Side chains at the interface of a minibinder and a Mesorhizobium response regulator

The starting design was a 77-residue minibinder that set three helices against its target, a response regulator from Mesorhizobium. All structures and binding effects described here were computed rather than measured, and may be mistaken.

Target sequence: MGVEKQTVLVLEDEVLISMDVEEALIEAGFHVAALRSCVDAAAFLADHRPDAAVLDVRLTDGDCSAIARHLVDQGVPFVVHTGMISEGQDPVFLLGARVTKPAGATAIVDRVKALLTVA

Starting binder: DEERERRFYERAFDAIAYLARLPPERRIEMFRKGVDYVERNGPTLFRRALRYIYYHFLDDLERSGDPELVRRFRALA

Folding the sequences together gives this model.
Amino acid sequence: MGVEKQTVLVLEDEVLISMDVEEALIEAGFHVAALRSCVDAAAFLADHRPDAAVLDVRLTDGDCSAIARHLVDQGVPFVVHTGMISEGQDPVFLLGARVTKPAGATAIVDRVKALLTVA
Amino acid sequence: DEERERRFYERAFDAIAYLARLPPERRIEMFRKGVDYVERNGPTLFRRALRYIYYHFLDDLERSGDPELVRRFRALA
Repeated sequence: MGVEKQTVLVLEDEVLISMDVEEALIEAGFHVAALRSCVDAAAFLADHRPDAAVLDVRLTDGDCSAIARHLVDQGVPFVVHTGMISEGQDPVFLLGARVTKPAGATAIVDRVKALLTVA
Repeated sequence: DEERERRFYERAFDAIAYLARLPPERRIEMFRKGVDYVERNGPTLFRRALRYIYYHFLDDLERSGDPELVRRFRALA
């Protein structure tokens, strides 16, 4: 059967965390686009629609609420992987499923699978 | 600037907390991958972060009493 792997966008600017999450998602059978800035994410989304995303709230180039808003507009579910308790966060991040750091790659993979299996 | 420096430490503390939950063997593997990343991408702000995180865990690993893990970890420096 020609089964196309689903693509997960990962926005995490900490290199070690990003690598661990990416590796776990690949092992779970996903294609991964691992990016570290809101600018790179915007460029990716201009040409691609991922099946799901894993977002940090803040990256090196700032708050990625515009990226989250774009994903909502495209009907793309997402996980918010953050160390921050959400005071002052853009409300758009509440539309994602939360995994609080330091919860690791296993928790993220489980949430991504759940998001993609819910009709 | 002060905001950029604060964000640097925030990310380093996130990495420290994340890696602390990993077995020491996995932590060493992650650091090896980090070194490979710096070598492929040249000088980055990540190199500074990697050194900061490395020294945080070196002391803990030396206390573990596993000389093979200590030797492997030191070789990454």

The binder's first helix ran along the target's loops, pairing R11 with target D13, while Y18 lay against target I17, D20 and G104. From the second helix, R26 and K33 formed salt bridges to the acidic face of a target helix. Binder M30, Y37 and F46 together covered that helix's hydrophobic V15, L16 and M19. Each mutant was made from the current lead, initially this design, and compared with it.

1. With M to I at position 30 and F to A at position 46, predicted binding suffered badly. Binder M30 had covered target L16, M19 and D20, and F46 had covered V15 and L16. The mutant had no reliable placement. Alanine removes a whole ring and isoleucine branches near the backbone, so either could have spoiled the hydrophobic fit.

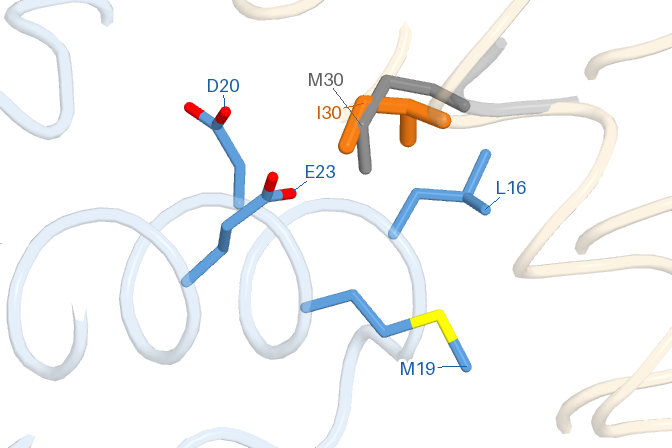
M to I at position 30 near target L16, M19, D20 and E23, with the old side chain gray, the new one orange and target residues blue. Only one of the repeated predictions is pictured each time, with dashes for its possible hydrogen bonds; the description keeps to bonds found in a majority of the models.

2. The computed affinity of the mutant with R to W at position 7 and R to K at position 11 came out about even. Binder W7 hydrogen-bonded to target D13 and T60, removing a positive charge near R58. K11 bridged to target E12, D13 and D56 but approached the like-charged K101. Gains and costs may have cancelled, and neither change was kept.

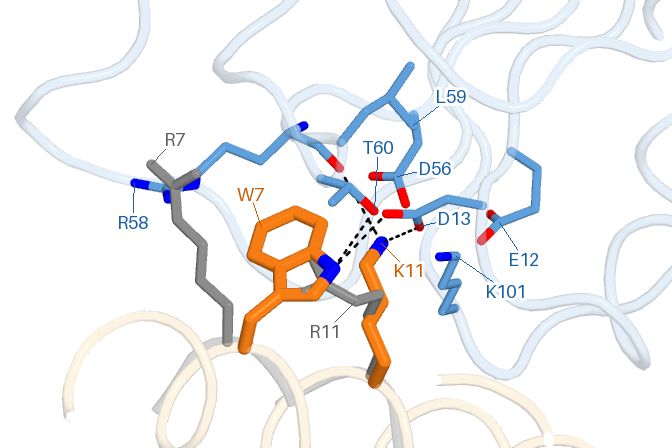
R to W at position 7 and R to K at position 11, near target E12, D13, D56 and T60.

3. Following G to V at position 34 and Y to W at position 37, the target was predicted to be bound far worse. Binder G34 had grazed target L16, while Y37 rested on V15 and M19 and hydrogen-bonded to R36. No dependable complex emerged, perhaps because the larger side chains crowded a close fit.

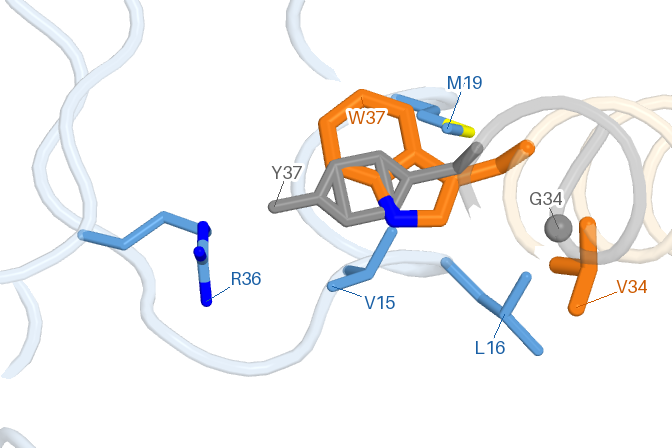
G to V at position 34 and Y to W at position 37, overlaid on the earlier pose beside target V15, L16, M19 and R36.

4. The mutant with E to R at position 10 and M to L at position 30 was predicted to bind more tightly, and became the current lead. Binder L30 stayed on target M19 and D20, while binder L19 and F31 took up L16 and K33 settled against target E23. This repacking may have outweighed the loss of salt bridges from binder E10 to target R58 and from binder D14 to target K101. R10 had no steady partner.

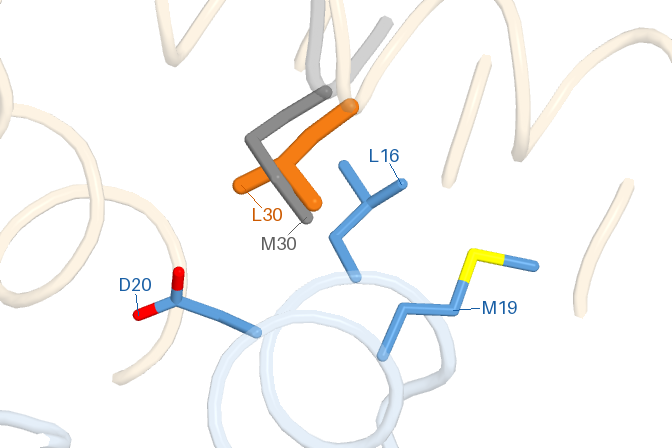
M to L at position 30, beside target L16, M19 and D20.

5. One would have expected the mutant with D to Y at position 14 and K to E at position 33 to bind far more weakly. Binder D14 had only brushed the target, but K33 had lain on target M19 and bridged to E23. The mutant's placement was uncertain. Reversing that charge plausibly brought repulsion, though the bulky tyrosine may also have interfered.

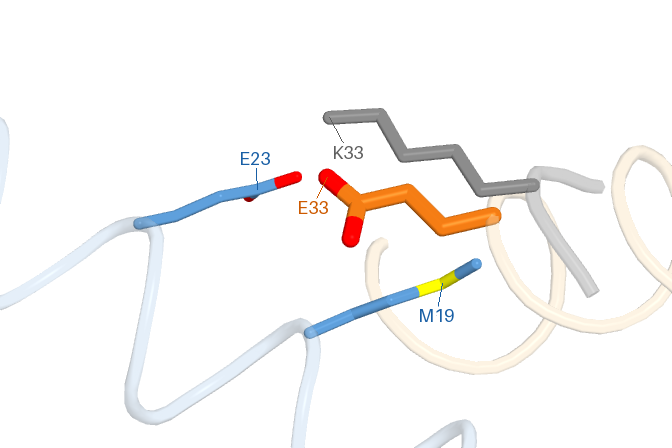
K to E at position 33, overlaid on the earlier pose near target M19 and E23.

6. Next came Y to A at position 18 and L to Y at position 19, giving a looser predicted binder. Binder Y18 had packed on target I17, D20, H81 and G104 and hydrogen-bonded to D20 and the A105 backbone. Alanine can do little of this. The binder docked differently, with Y19 hydrogen-bonding to target E14 and the V15 backbone, apparently without making up the loss.

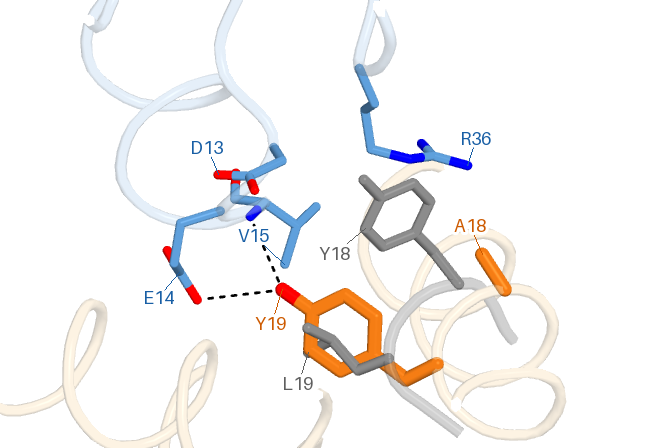
Y to A at position 18 and L to Y at position 19, with the old binder overlaid on the new pose near target E14, V15 and R36.

7. With Y to M at position 18 and K to V at position 33, modelled binding fell steeply, and no trustworthy pose was found. Both replacements are hydrophobic, so neither could reproduce the binder's hydrogen bond to target D20 or its salt bridge to E23. Nonpolar contact alone was probably insufficient on this acidic face.

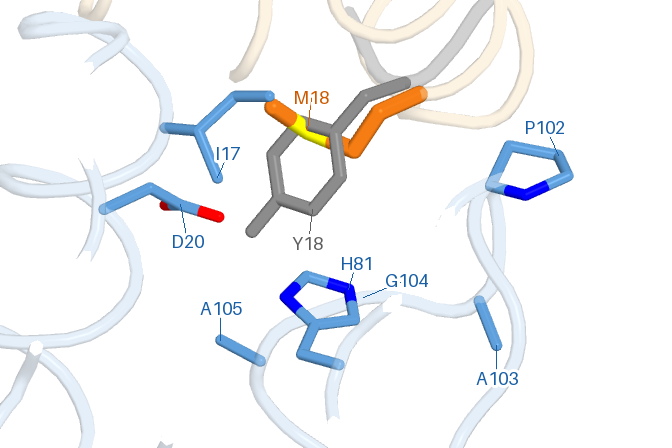
Y to M at position 18, overlaid on the earlier pose near target I17, D20, H81 and A105.

8. The predicted affinity of the mutant with A to M at position 17 and L to Y at position 50 came out behind. Binder M17, like the alanine, merely skimmed target P102. Y50 gave up leucine's packing on target L16, and binder F46 left V15 and L16. New contacts with target T60 and D56 seemingly did not repay uncovering this patch.

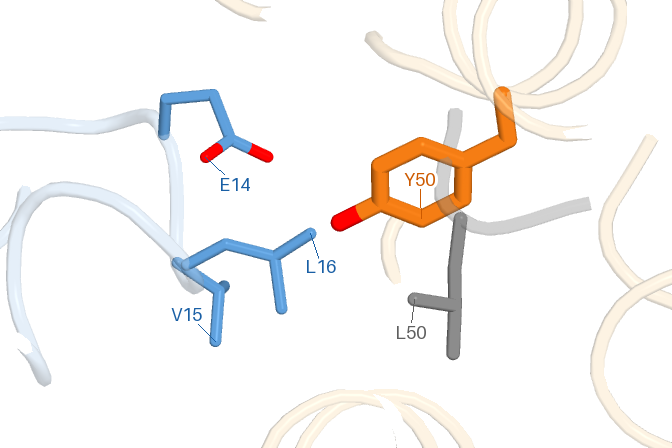
L to Y at position 50, near target E14, V15 and L16.

9. Following Y to F at position 18 and K to R at position 33, the target was expected to be bound worse. Although both changes were conservative, the binder took another pose, with F18 on target R36 and R33 bridging to E12, D13 and D56. The missing hydroxyl may have loosened the original arrangement, or arginine may have preferred that acidic cluster.

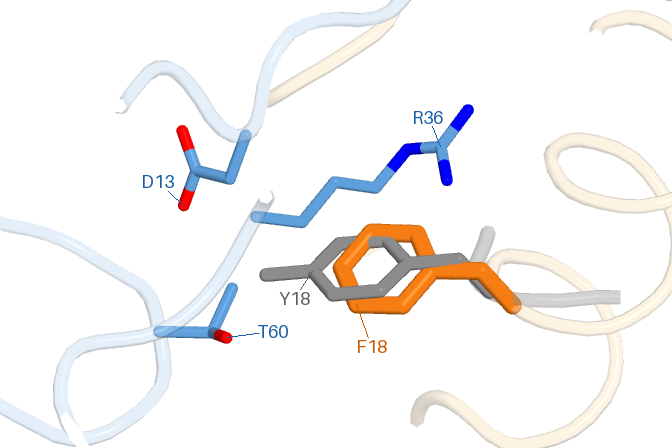
Y to F at position 18, with the old binder overlaid on the new pose near target D13, R36 and T60.

10. The mutant with Y to E at position 37 and F to L at position 46 was predicted to bind less tightly. Binder E37 gained a salt bridge to target R36 but left V15, and L46 no longer reached target L16. An exposed charge pair, which competes with water, was probably a poor trade for aromatic coverage.

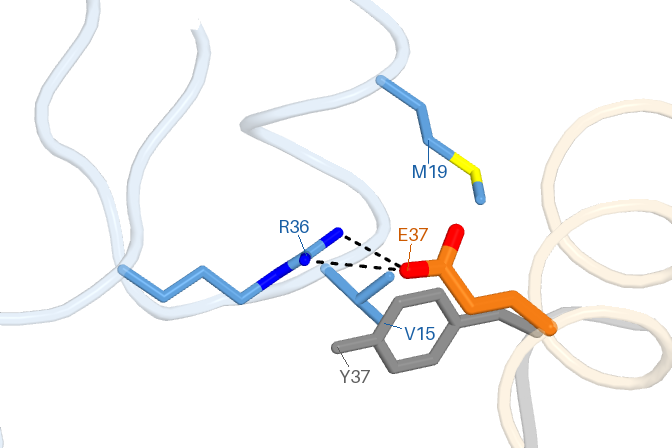
Y to E at position 37, beside target V15, M19 and R36.

11. One would have expected the mutant with L to Y at position 30 and K to N at position 33 to bind much more weakly. These binder positions abandoned target M19, D20 and E23, and in a different pose hydrogen-bonded around D13, E14 and T60. Tyrosine may have been too large for the original site, and asparagine lacked lysine's reach and charge.

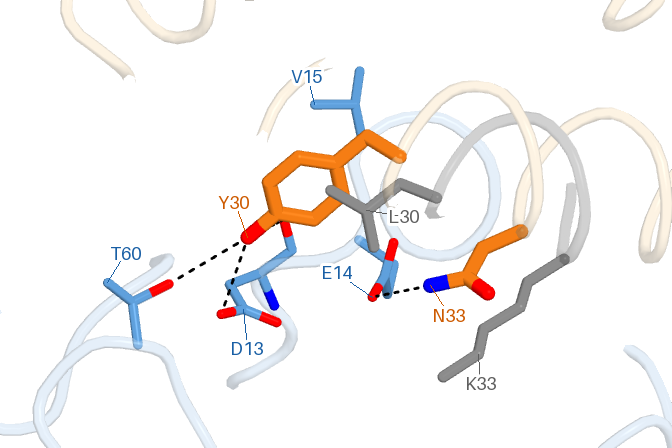
L to Y at position 30 and K to N at position 33, with the old binder overlaid on the new pose near target D13, E14 and T60.

12. Next came I to L at position 53 and A to L at position 77, giving a tighter predicted binder that became the current lead. Binder L53 only grazed target E14 and L16, and position 77 still had no steady contact. Elsewhere, binder F46 traded target L16 for R36, and binder E29 no longer sat near the like-charged target E23. These small shifts did not clearly explain the gain.

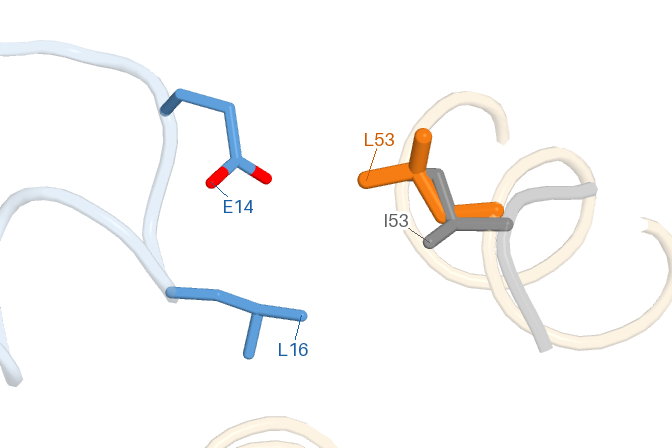
I to L at position 53, near target E14 and L16.

13. With D to Y at position 14 and K to N at position 33, predicted binding suffered severely, leaving no credible pose. Binder D14 had lightly touched target G83 and K101. Neutral asparagine removed the bridge to target E23 without adding repulsion, suggesting that the attraction itself mattered, although tyrosine again confounded the comparison.

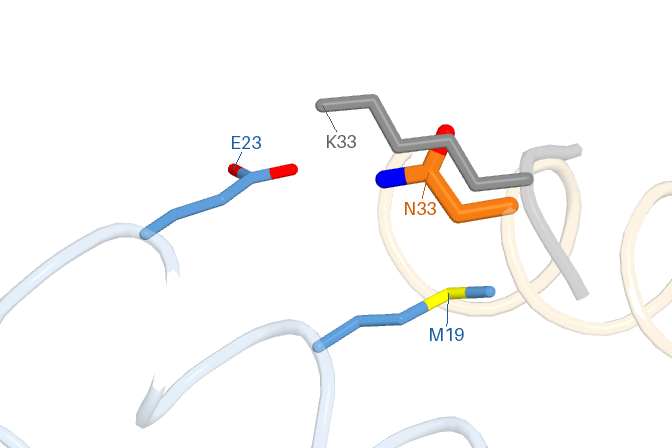
K to N at position 33, overlaid on the earlier pose near target M19 and E23.

14. The computed affinity of the mutant with L to H at both positions 22 and 45 came out far behind. Binder L22 had brushed target D20 and L45 had rested on T60, but neither histidine kept a steady contact. The pose shifted, and binder L30 left target M19. The more polar rings may have disturbed the binder's own packing.

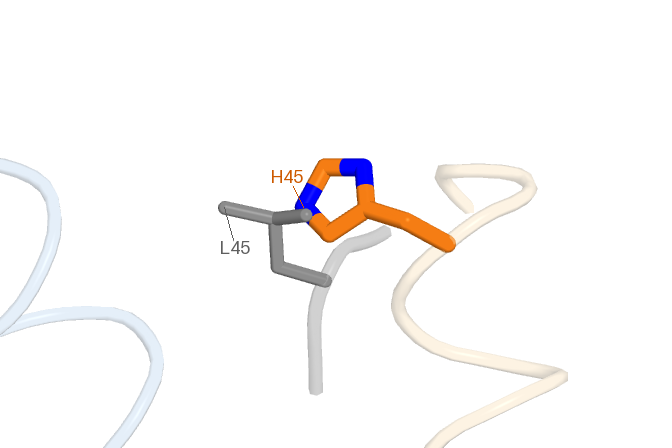
L to H at position 45, with the old binder overlaid on the new pose and no target residue close enough to draw.

15. Following A to S at position 17 and G to S at position 34, the target was predicted to be bound worse. Binder S17 loosened alanine's contact with target P102. S34 pressed on target L16, while binder L50 lost it. Even small hydroxyl groups appeared ill suited to these nonpolar spots.

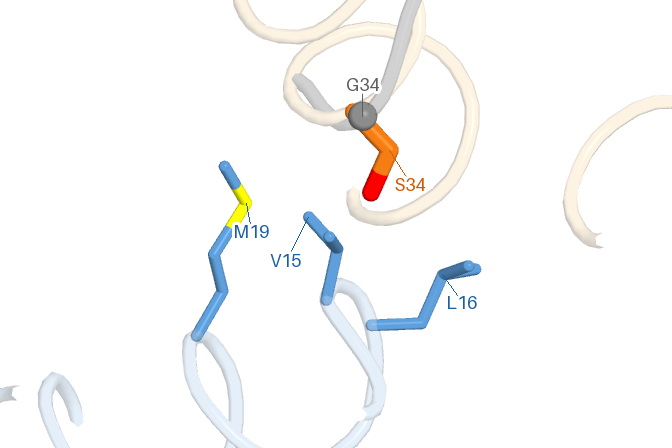
G to S at position 34, beside target V15, L16 and M19.

16. The mutant with R to E at position 10 and A to K at position 15 was predicted to bind far less tightly. Binder E10 relieved a like-charge approach to target R58 but scarcely touched it. K15 bridged to target E12 and D13, where alanine had simply rested on E14. These favorable-looking contacts did not explain the loss, though confining a long, charged side chain may have been costly.

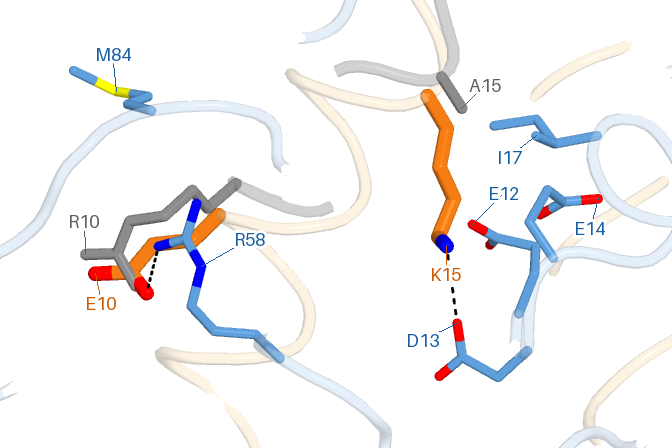
R to E at position 10 and A to K at position 15, near target E12, D13, E14 and R58.

17. One would have expected the mutant with R to N at position 21 and F to Q at position 31 to bind far more weakly. Binder N21 stayed on target P102 and added a hydrogen bond to its backbone. Q31, however, lost target L16, and binder L30 and K33 both left M19. Although binder F46 regained L16, losing the ring at position 31 plausibly loosened the hydrophobic cluster.

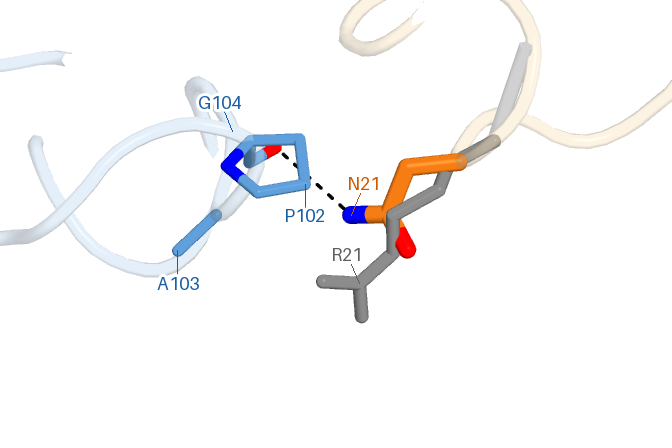
R to N at position 21, beside target P102, A103 and G104.

18. Next came L to I at position 30 and F to A at position 46, giving a much looser predicted binder with no reliable placement. Binder L30 had covered target M19 and D20, and F46 had met D13, V15 and R36. This echoed the first mutant and again left the separate effects of branching and ring removal unresolved.

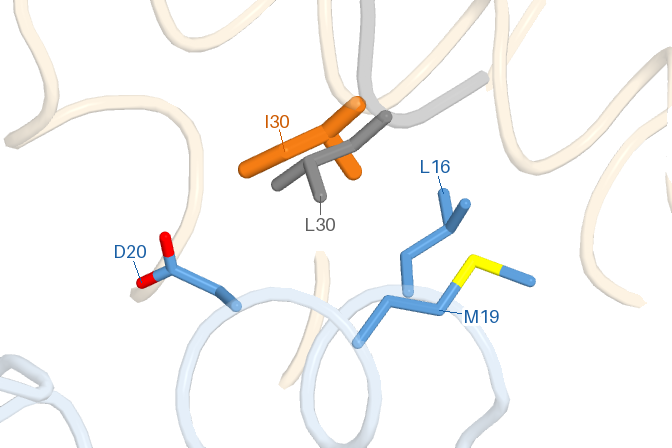
L to I at position 30, near target L16, M19 and D20.

The best design was mutant 12, whose modelled interface was confident and whose predicted binding far exceeded that of the start. It carried E to R at position 10, M to L at 30, I to L at 53 and A to L at 77.

Final binder: DEERERRFYRRAFDAIAYLARLPPERRIELFRKGVDYVERNGPTLFRRALRYLYYHFLDDLERSGDPELVRRFRALL

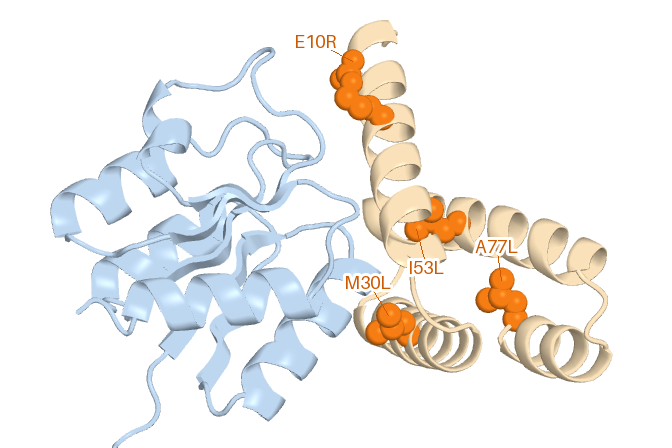
The final complex, with the target pale blue, the binder pale orange and side chains differing from the start as orange spheres.

Because changes came in pairs, the lessons for single positions remained inferences. The predictions favored hydrophobic cover over target V15, L16 and M19, supplied by binder leucines at 19, 30 and 50 and aromatic rings at 31, 37 and 46. They favored tyrosine at binder position 18, with its ring for packing and its hydroxyl for hydrogen bonding near target D20 and A105. Positive charge suited the acidic sites, with binder K33 facing target E23, R26 facing D20 and E23, and arginine or lysine at 11 facing E12, D13 and D56.

The predictions also favored keeping binder positions 15, 17 and 34 small and nonpolar. They argued against bulk at 14, polar replacements for the leucines at 22 and 45, and giving up hydrophobic packing for an extra salt bridge or hydrogen bond.